# Mutating a minibinder against an ankyrin repeat protein

The target, an ankyrin repeat domain-containing protein from Actinomycetes: MTNTDIDRETLRELADEGNEVALERLADMADAAGDLGELSELLDEGCMHAGFLLTRRAVANGDLRELQQISDAGYDEAGSELNRLLEAPAGGHEGPGSDRLP

The starting design, a 93-residue minibinder: SDEERRAEAKKAIRELLEALINATDEEEIRLLFRKVRFQVREYFKDSPSEQPKKFKIFRILKRYEKKAKKIKDPEERREFLRELMKEVMEILQ

Structure prediction before any mutation:
């Protein structure tokens, strides 16, 4: 649960001045809204917390392609998670629709 | 090798920042910032212990890029971007 009382416009102004905490707050707001595009933009802006949030979601969804993309953006943990999932024993964890897995 | 890749990336970063300082076209400036970010990723490739340093540079680059768009005087913008080069190259050694 993020603190949603903080004015997003104010946070953006602080983030533009280089405030890392403001970037983290914006990332929390984007995550709460499910705005993956905004999280990706924040990651490109240098917000490691956005990388963490994107990676957590990608792992939860088993989205290996997304993990590769997050790693390509420079967030190394996503690459580590991808390798861990590729090296894991086959779990037989397939639902009826496995269109999100190779 | 890692040493060759880092040296090539560092050289590319320096050259791109020099080009950025002298650029006058807004779209050229945007493209050059993107190229610098790419080379910063190359410099820190497979260096997880240095990830905080990499992301510090990403934040510096974005802050300068956003502020540079607001500077109308080209000479003021050039001087501002020289400070960017000093900050980035200090972090890269």
């Amino acid at each position: 649960m993020t603190n949603t009382d903080i004015d997003r416009e104010t946070l953006r102004e602080l983030a533009d001045e280089g405030n890392e905490v403001a970037l983290e707050r914006l990332a929390d707001m984007a995550d709460a809204a499910g705005d993956l595009g905004e999280l990706s933009e924040l990651l490109d802006e240098g917000c490691m917390h956005a990388g963490f949030l994107l990676t957590r979601r990608a792992v939860a969804n088993g989205d290996l392609r997304e993990l590769q993309q997050i790693s390509d953006a420079g967030y190394d943990e996503a690459g580590s998670e991808l390798n861990r999932l590729l090296e894991a024993p086959a779990g037989g964890h397939e639902g009826p629709g496995s269109d999100r897995l190779p | 090798s890692d040493e060759e890749r880092r040296a090539e990336a560092k050289k590319a970063i320096r050259e791109l920042l020099e080009a950025l300082i002298n650029a006058t076209d807004e779209e050229e400036i945007r493209l050059l910032f993107r190229k610098v970010r790419f080379q910063v990723r190359e410099y820190f490739k497979d260096s997880p212990s240095e990830q905080p340093k990499k992301f510090k540079i990403f934040r510096i680059l974005k802050r300068y890029e956003k502020k540079a768009k607001k500077i109308k005087d080209p000479e003021e913008r050039r001087e501002f971007l020289r400070e960017l080069m000093k900050e980035v190259m200090e972090i890269l050694q």

The target site is largely acidic, with Asp16, Glu17, Glu20, Asp44, Glu45 and Asp76 on helices. Leu43 and Met48, together with the loop residues Gly46, Gly74 and Tyr75, form an uncharged patch. The binder meets this surface mainly with its third helix.

All structures and binding effects here are model predictions, and experiments might show something different. Each step makes one mutation in the working design, the best so far, and is compared with it.

## Step 1: arginine 59 to lysine

Can lysine stand in for Arg59, on the binder's third helix? The arginine lies against the target's Leu23, forms a salt bridge with Glu20 and hydrogen-bonds to the Gly46 backbone.

Predicted binding is far weaker, and the model finds no reliable placement for the variant. Lysine keeps the charge, so arginine's reach and broad hydrogen-bonding tip probably matter too.

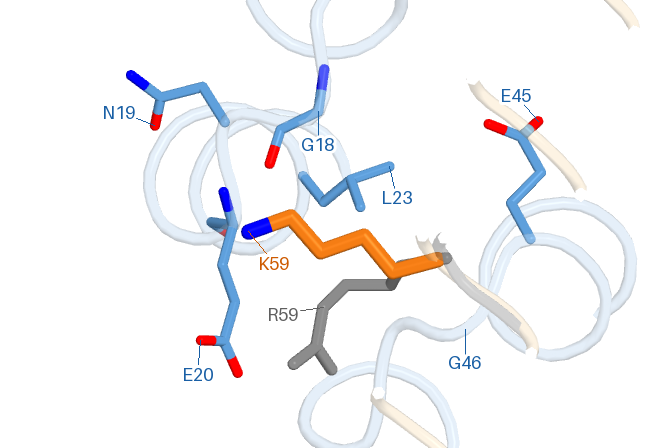
Arginine 59 to lysine on the earlier pose, near Glu20, Leu23 and Gly46, with the old side chain gray, the new orange and target residues blue. Each close-up shows one of several predicted models, with close polar atoms joined by dashes; the description keeps to bonds found in a majority of the models.

## Step 2: phenylalanine 55 to tyrosine

What does a hydroxyl do to the binder's Phe55? This third-helix ring nestles among the target's Leu43, Gly46, Cys47, Met48, Gly74 and Tyr75.

Computed binding goes down sharply, and the arrangement of the complex becomes uncertain. The patch may offer the hydroxyl neither room nor a partner.

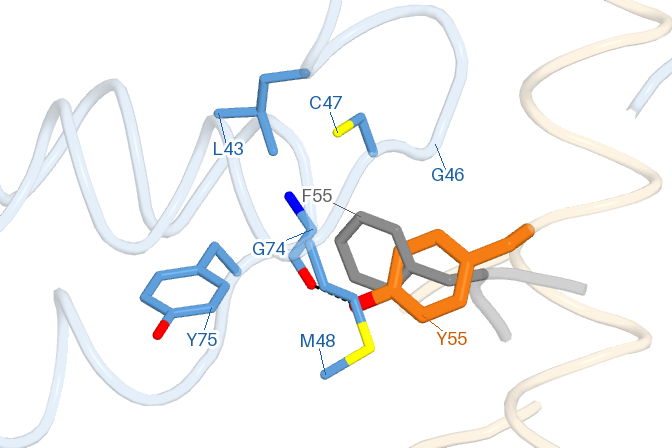
Phenylalanine 55 to tyrosine, with target Leu43, Met48 and Tyr75.

## Step 3: glutamine 51 to serine

How does a shorter polar residue fare at binder position 51, early in the third helix? Gln51 rests on the target's Met48, Tyr75 and Asp76, hydrogen-bonding to the Asp76 backbone.

The variant is a poorer predicted binder. Serine only grazes Met48 and Asp76 and loses the hydrogen bond, so it seems too small.

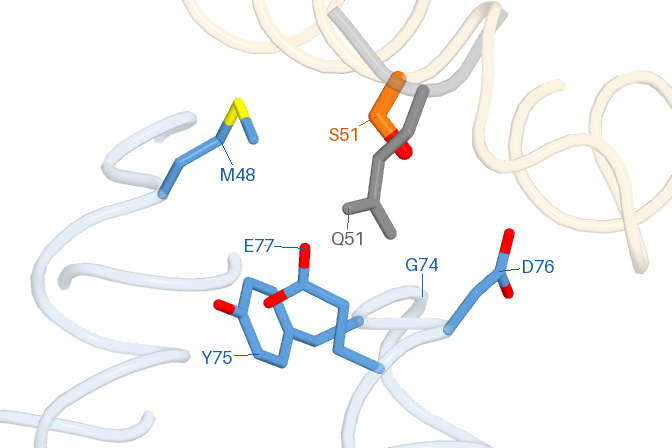
Glutamine 51 to serine, with target Met48, Tyr75 and Asp76.

## Step 4: arginine 59 to leucine

Would a nonpolar residue suit binder position 59, where arginine touches the target's Leu23 as well as Glu20 and Gly46?

By the model, this variant is much less likely to bind, and no dependable complex emerges. Leucine can form neither the salt bridge nor the side-chain hydrogen bond, which likely explains the drop.

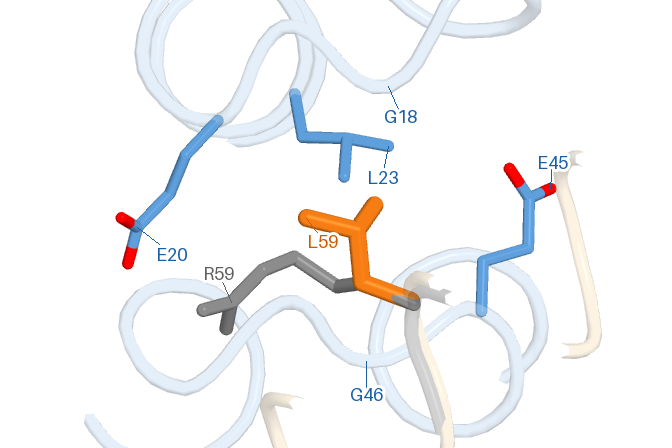
Arginine 59 to leucine on the earlier pose, near target Glu20, Leu23 and Gly46.

## Step 5: glutamine 51 to histidine

Can a polar ring take over from the binder's Gln51 against the target's Met48, Tyr75 and Asp76?

Predicted affinity decreases steeply. With no trustworthy structure to inspect, one guess is that the rigid ring fits poorly where glutamine can flex.

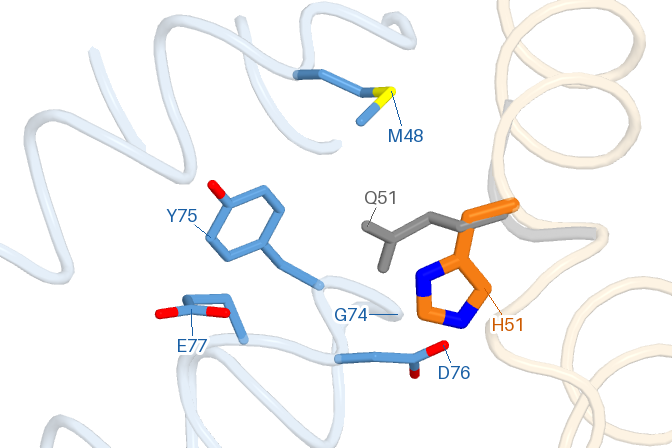
Glutamine 51 to histidine on the earlier pose, near target Met48, Tyr75 and Asp76.

## Step 6: arginine 59 to histidine

What if histidine replaces the binder's Arg59, which links the target's Glu20 and Gly46?

Computed binding goes down a long way, leaving the binder's placement unresolved. Being shorter and mostly neutral, histidine probably cannot make the same link.

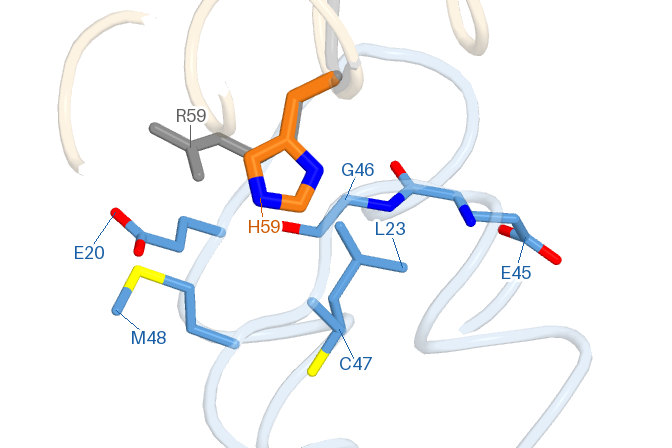
Arginine 59 to histidine on the earlier pose, near target Glu20, Leu23 and Gly46.

## Step 7: phenylalanine 58 to histidine

How does the binder respond to a more polar ring at position 58? Phe58, on the third helix, just brushes the target's Glu45, Gly46 and Ala73.

The result is a much poorer predicted binder that the model cannot dock with confidence. Such light contacts do not explain this; phenylalanine may shield neighboring interactions or support the binder's fold.

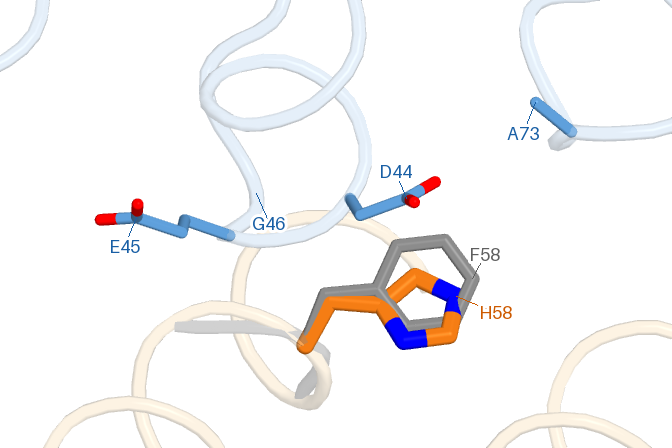
Phenylalanine 58 to histidine on the earlier pose, near target Glu45, Gly46 and Ala73.

## Step 8: lysine 54 to threonine

What happens when threonine replaces Lys54, on the binder's third helix? The lysine hydrogen-bonds to the target's Gly74 backbone and forms a salt bridge with Asp76.

Predicted affinity decreases greatly, and no convincing binding mode remains. Short, uncharged threonine presumably supplies neither interaction.

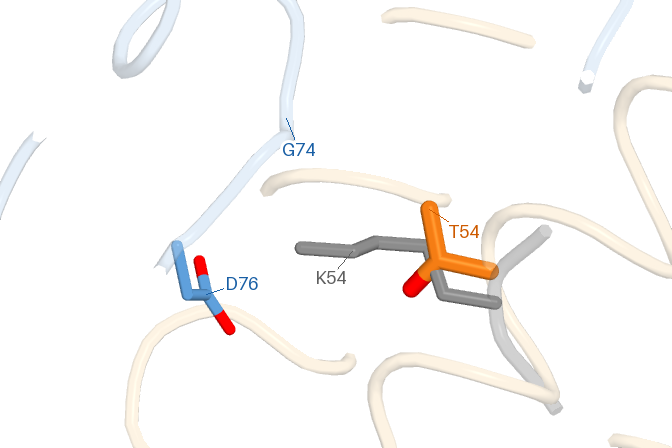
Lysine 54 to threonine on the earlier pose, near target Gly74 and Asp76.

## Step 9: lysine 66 to tyrosine

How does an aromatic ring fare in place of Lys66, farther along the binder's third helix? The lysine forms salt bridges with the target's Asp16 and Glu45, and sits near the positive Arg12.

Predicted binding is stronger, and this becomes the working design. Tyr66 lies against Asp16 and Glu17, while the binder's Lys62 takes up the salt bridges to Asp16 and Glu45. The binder's Lys67 loses its bridge to Glu17, and Gln51 its contact with Tyr75. The ring's broad contact and reduced repulsion from Arg12 plausibly outweigh those losses.

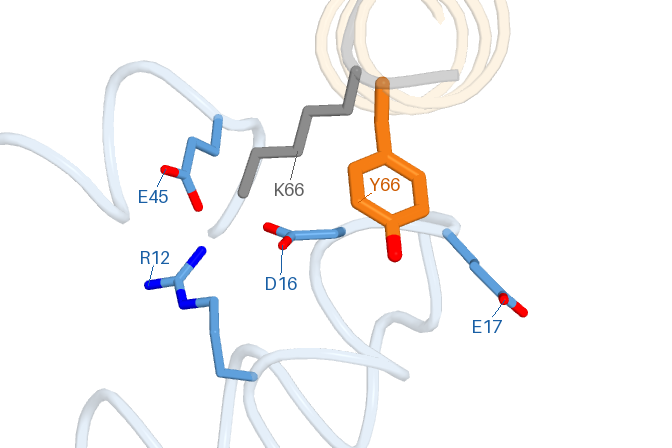
Lysine 66 to tyrosine, with target Arg12, Asp16, Glu17 and Glu45.

## Step 10: arginine 41 to leucine

What does leucine do at position 41, on the binder's second helix? Arg41 hydrogen-bonds to the target's Asp72 backbone and leans on Ala73 and Gly74.

Predicted affinity increases, so Leu41 joins Tyr66 in the working design. Leucine only skims those target residues, but the binder's Arg37 gains a salt bridge and a backbone hydrogen bond with Asp44. The benefit may be indirect, with the smaller, neutral side chain letting Arg37 settle onto the target.

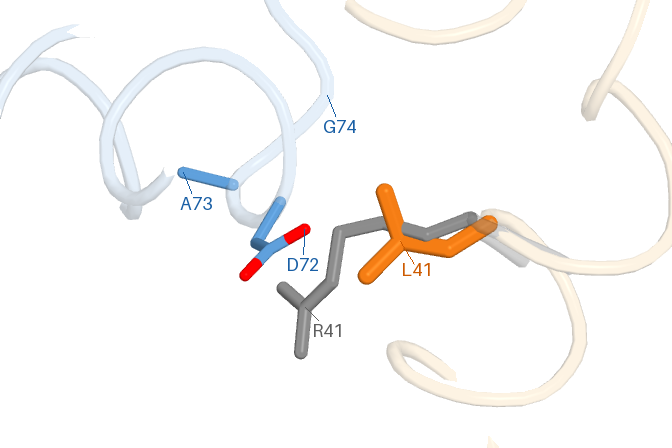
Arginine 41 to leucine, with target Asp72, Ala73 and Gly74.

## Step 11: leucine 41 to tryptophan

How does a larger side chain fare where the binder's Leu41 makes only faint contact with the target's Asp72, Ala73 and Gly74?

The model rates this variant far less likely to bind. Tryptophan presses on Gly74, and the binder's Arg37 no longer lies snugly against Asp44. The extra bulk may hold the second helix away.

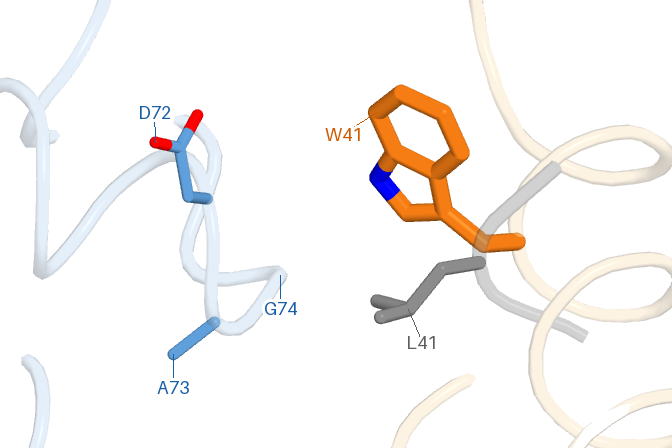
Leucine 41 to tryptophan, with target Asp72, Ala73 and Gly74.

## Step 12: phenylalanine 55 to tyrosine

With Leu41 and Tyr66 present, how does tyrosine fare at binder position 55? Phe55 still sits among the target's Leu43, Gly46, Met48, Gly74 and Tyr75.

Once again predicted binding is much weaker, with no credible docking. Failure in both backgrounds suggests that the patch itself disfavors the hydroxyl.

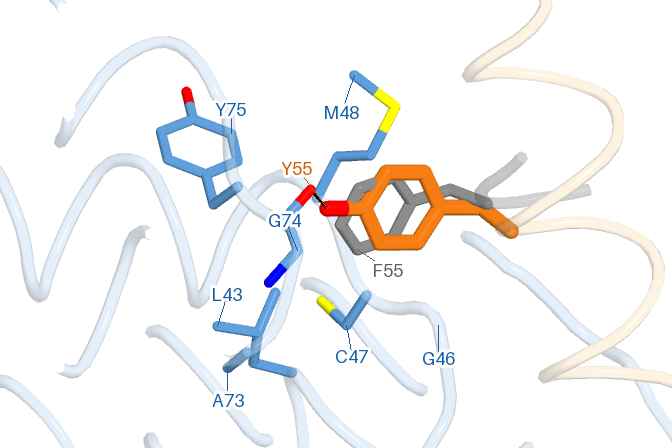
Phenylalanine 55 to tyrosine, with target Leu43, Gly46, Met48 and Tyr75.

## Step 13: arginine 63 to leucine

Can leucine replace Arg63, which reaches from the binder's third helix to the target's Glu17?

Computed binding goes down. Leucine touches Asp16 and Gly18 instead. The binder's Phe58 and Arg59 both lose contact with Gly46, and Arg59 hydrogen-bonds to the Ala15 backbone. Arg63 may therefore help keep the helix aligned.

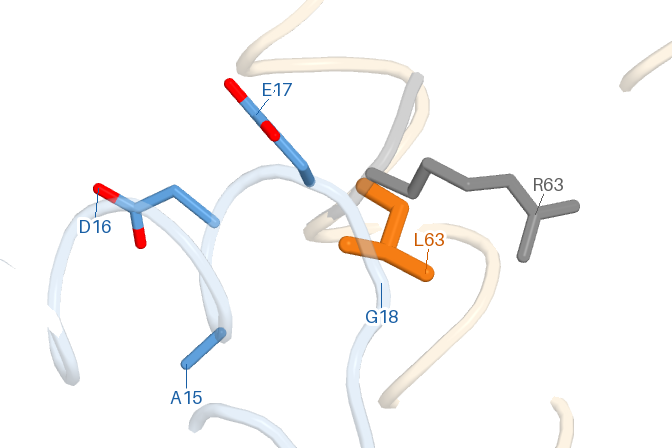
Arginine 63 to leucine, with target Asp16, Glu17 and Gly18.

## Step 14: arginine 59 to histidine

What does histidine do at binder position 59 in the present working design, where arginine still holds the target's Glu20, Leu23 and Gly46?

It makes a poorer predicted binder, though the drop is milder than in step 6. His59 touches Gly18 and Leu23 and hydrogen-bonds to the Ala15 backbone, while its own backbone bonds to Glu45. The Glu20 salt bridge is gone, as is the one from the binder's Lys62 to Asp16, and the new contacts apparently cannot compensate.

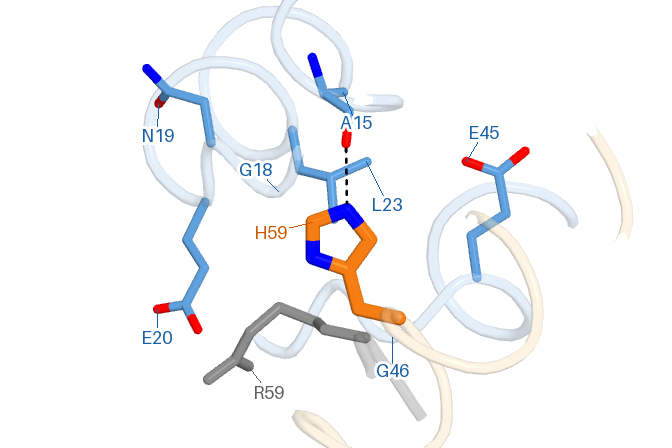
Arginine 59 to histidine, with target Ala15, Gly18, Glu20, Leu23 and Glu45.

## Step 15: phenylalanine 55 to glutamate

What if glutamate takes the place of the binder's Phe55, amid the target's Leu43, Met48 and Tyr75?

Predicted affinity decreases drastically, and the model cannot settle on a complex. Glutamate gives up the ring and would probably bury a negative charge in an already acidic surface.

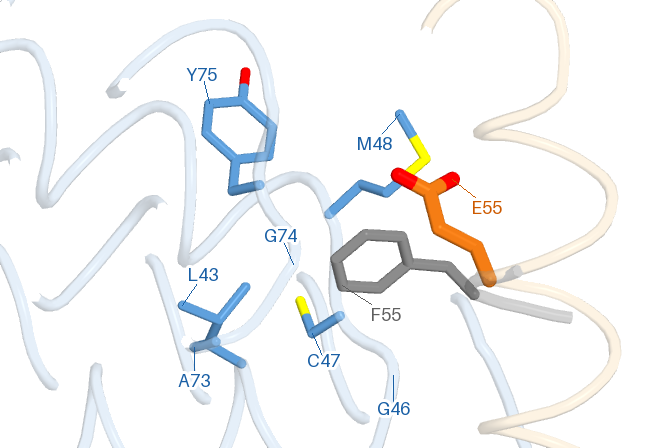
Phenylalanine 55 to glutamate on the earlier pose, near target Leu43, Met48 and Tyr75.

## Step 16: glutamine 51 to threonine

How does threonine compare with the binder's Gln51, which now touches the target's Met48 and Tyr75 and hydrogen-bonds to Glu77 and the Asp76 backbone?

Computed binding is about the same, and the working design keeps glutamine. Thr51 rests on Met48 and hydrogen-bonds to Asp76. Its methyl group may preserve contact that serine lost, although serine was tried in the starting design.

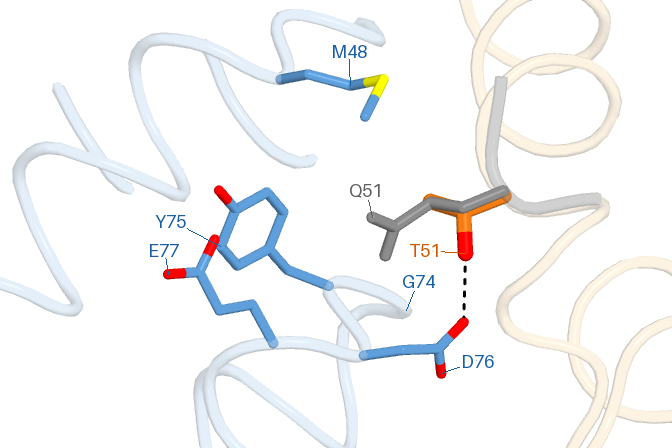
Glutamine 51 to threonine, with target Met48, Asp76 and Glu77.

## The resulting design

The best design carries lysine 66 to tyrosine and arginine 41 to leucine. It is a far better predicted binder than the start, with a confidently modelled interface.

Its sequence: SDEERRAEAKKAIRELLEALINATDEEEIRLLFRKVRFQVLEYFKDSPSEQPKKFKIFRILKRYEYKAKKIKDPEERREFLRELMKEVMEILQ

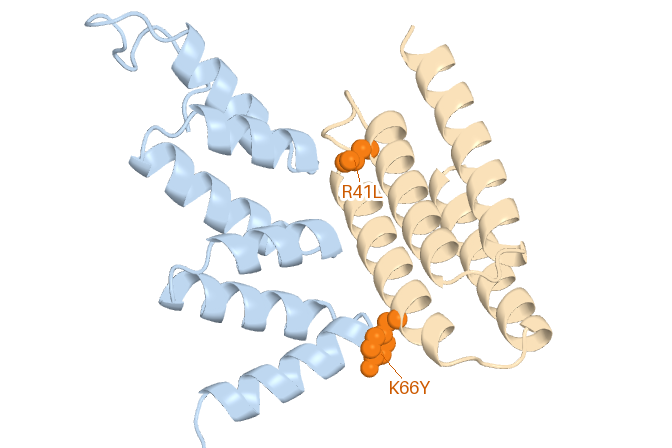
The final complex, with the target pale blue, the binder pale orange and the changed side chains as orange spheres.

## What this target wants from a binder

The predictions favor a central Phe55 on the target's uncharged patch, flanked by long, positive side chains: Lys54 for Gly74 and Asp76, and Arg59 for Glu20 and Gly46. They also favor keeping the binder's Phe58 and Arg63, modest as their contacts look. Position 51 suits glutamine or threonine, which touch the target's Met48 and hydrogen-bond to Asp76.

Toward the edges, the model prefers tyrosine at binder position 66, with Lys62 pairing with the target's Asp16, and leucine at 41, with Arg37 pairing with Asp44. Even on this acidic site, positive charge is not preferred everywhere.

The predictions argue against a hydroxyl or negative charge at 55, shorter replacements at 54, 59 or 63, histidine at 51 or 58, serine at 51, and tryptophan's bulk at 41.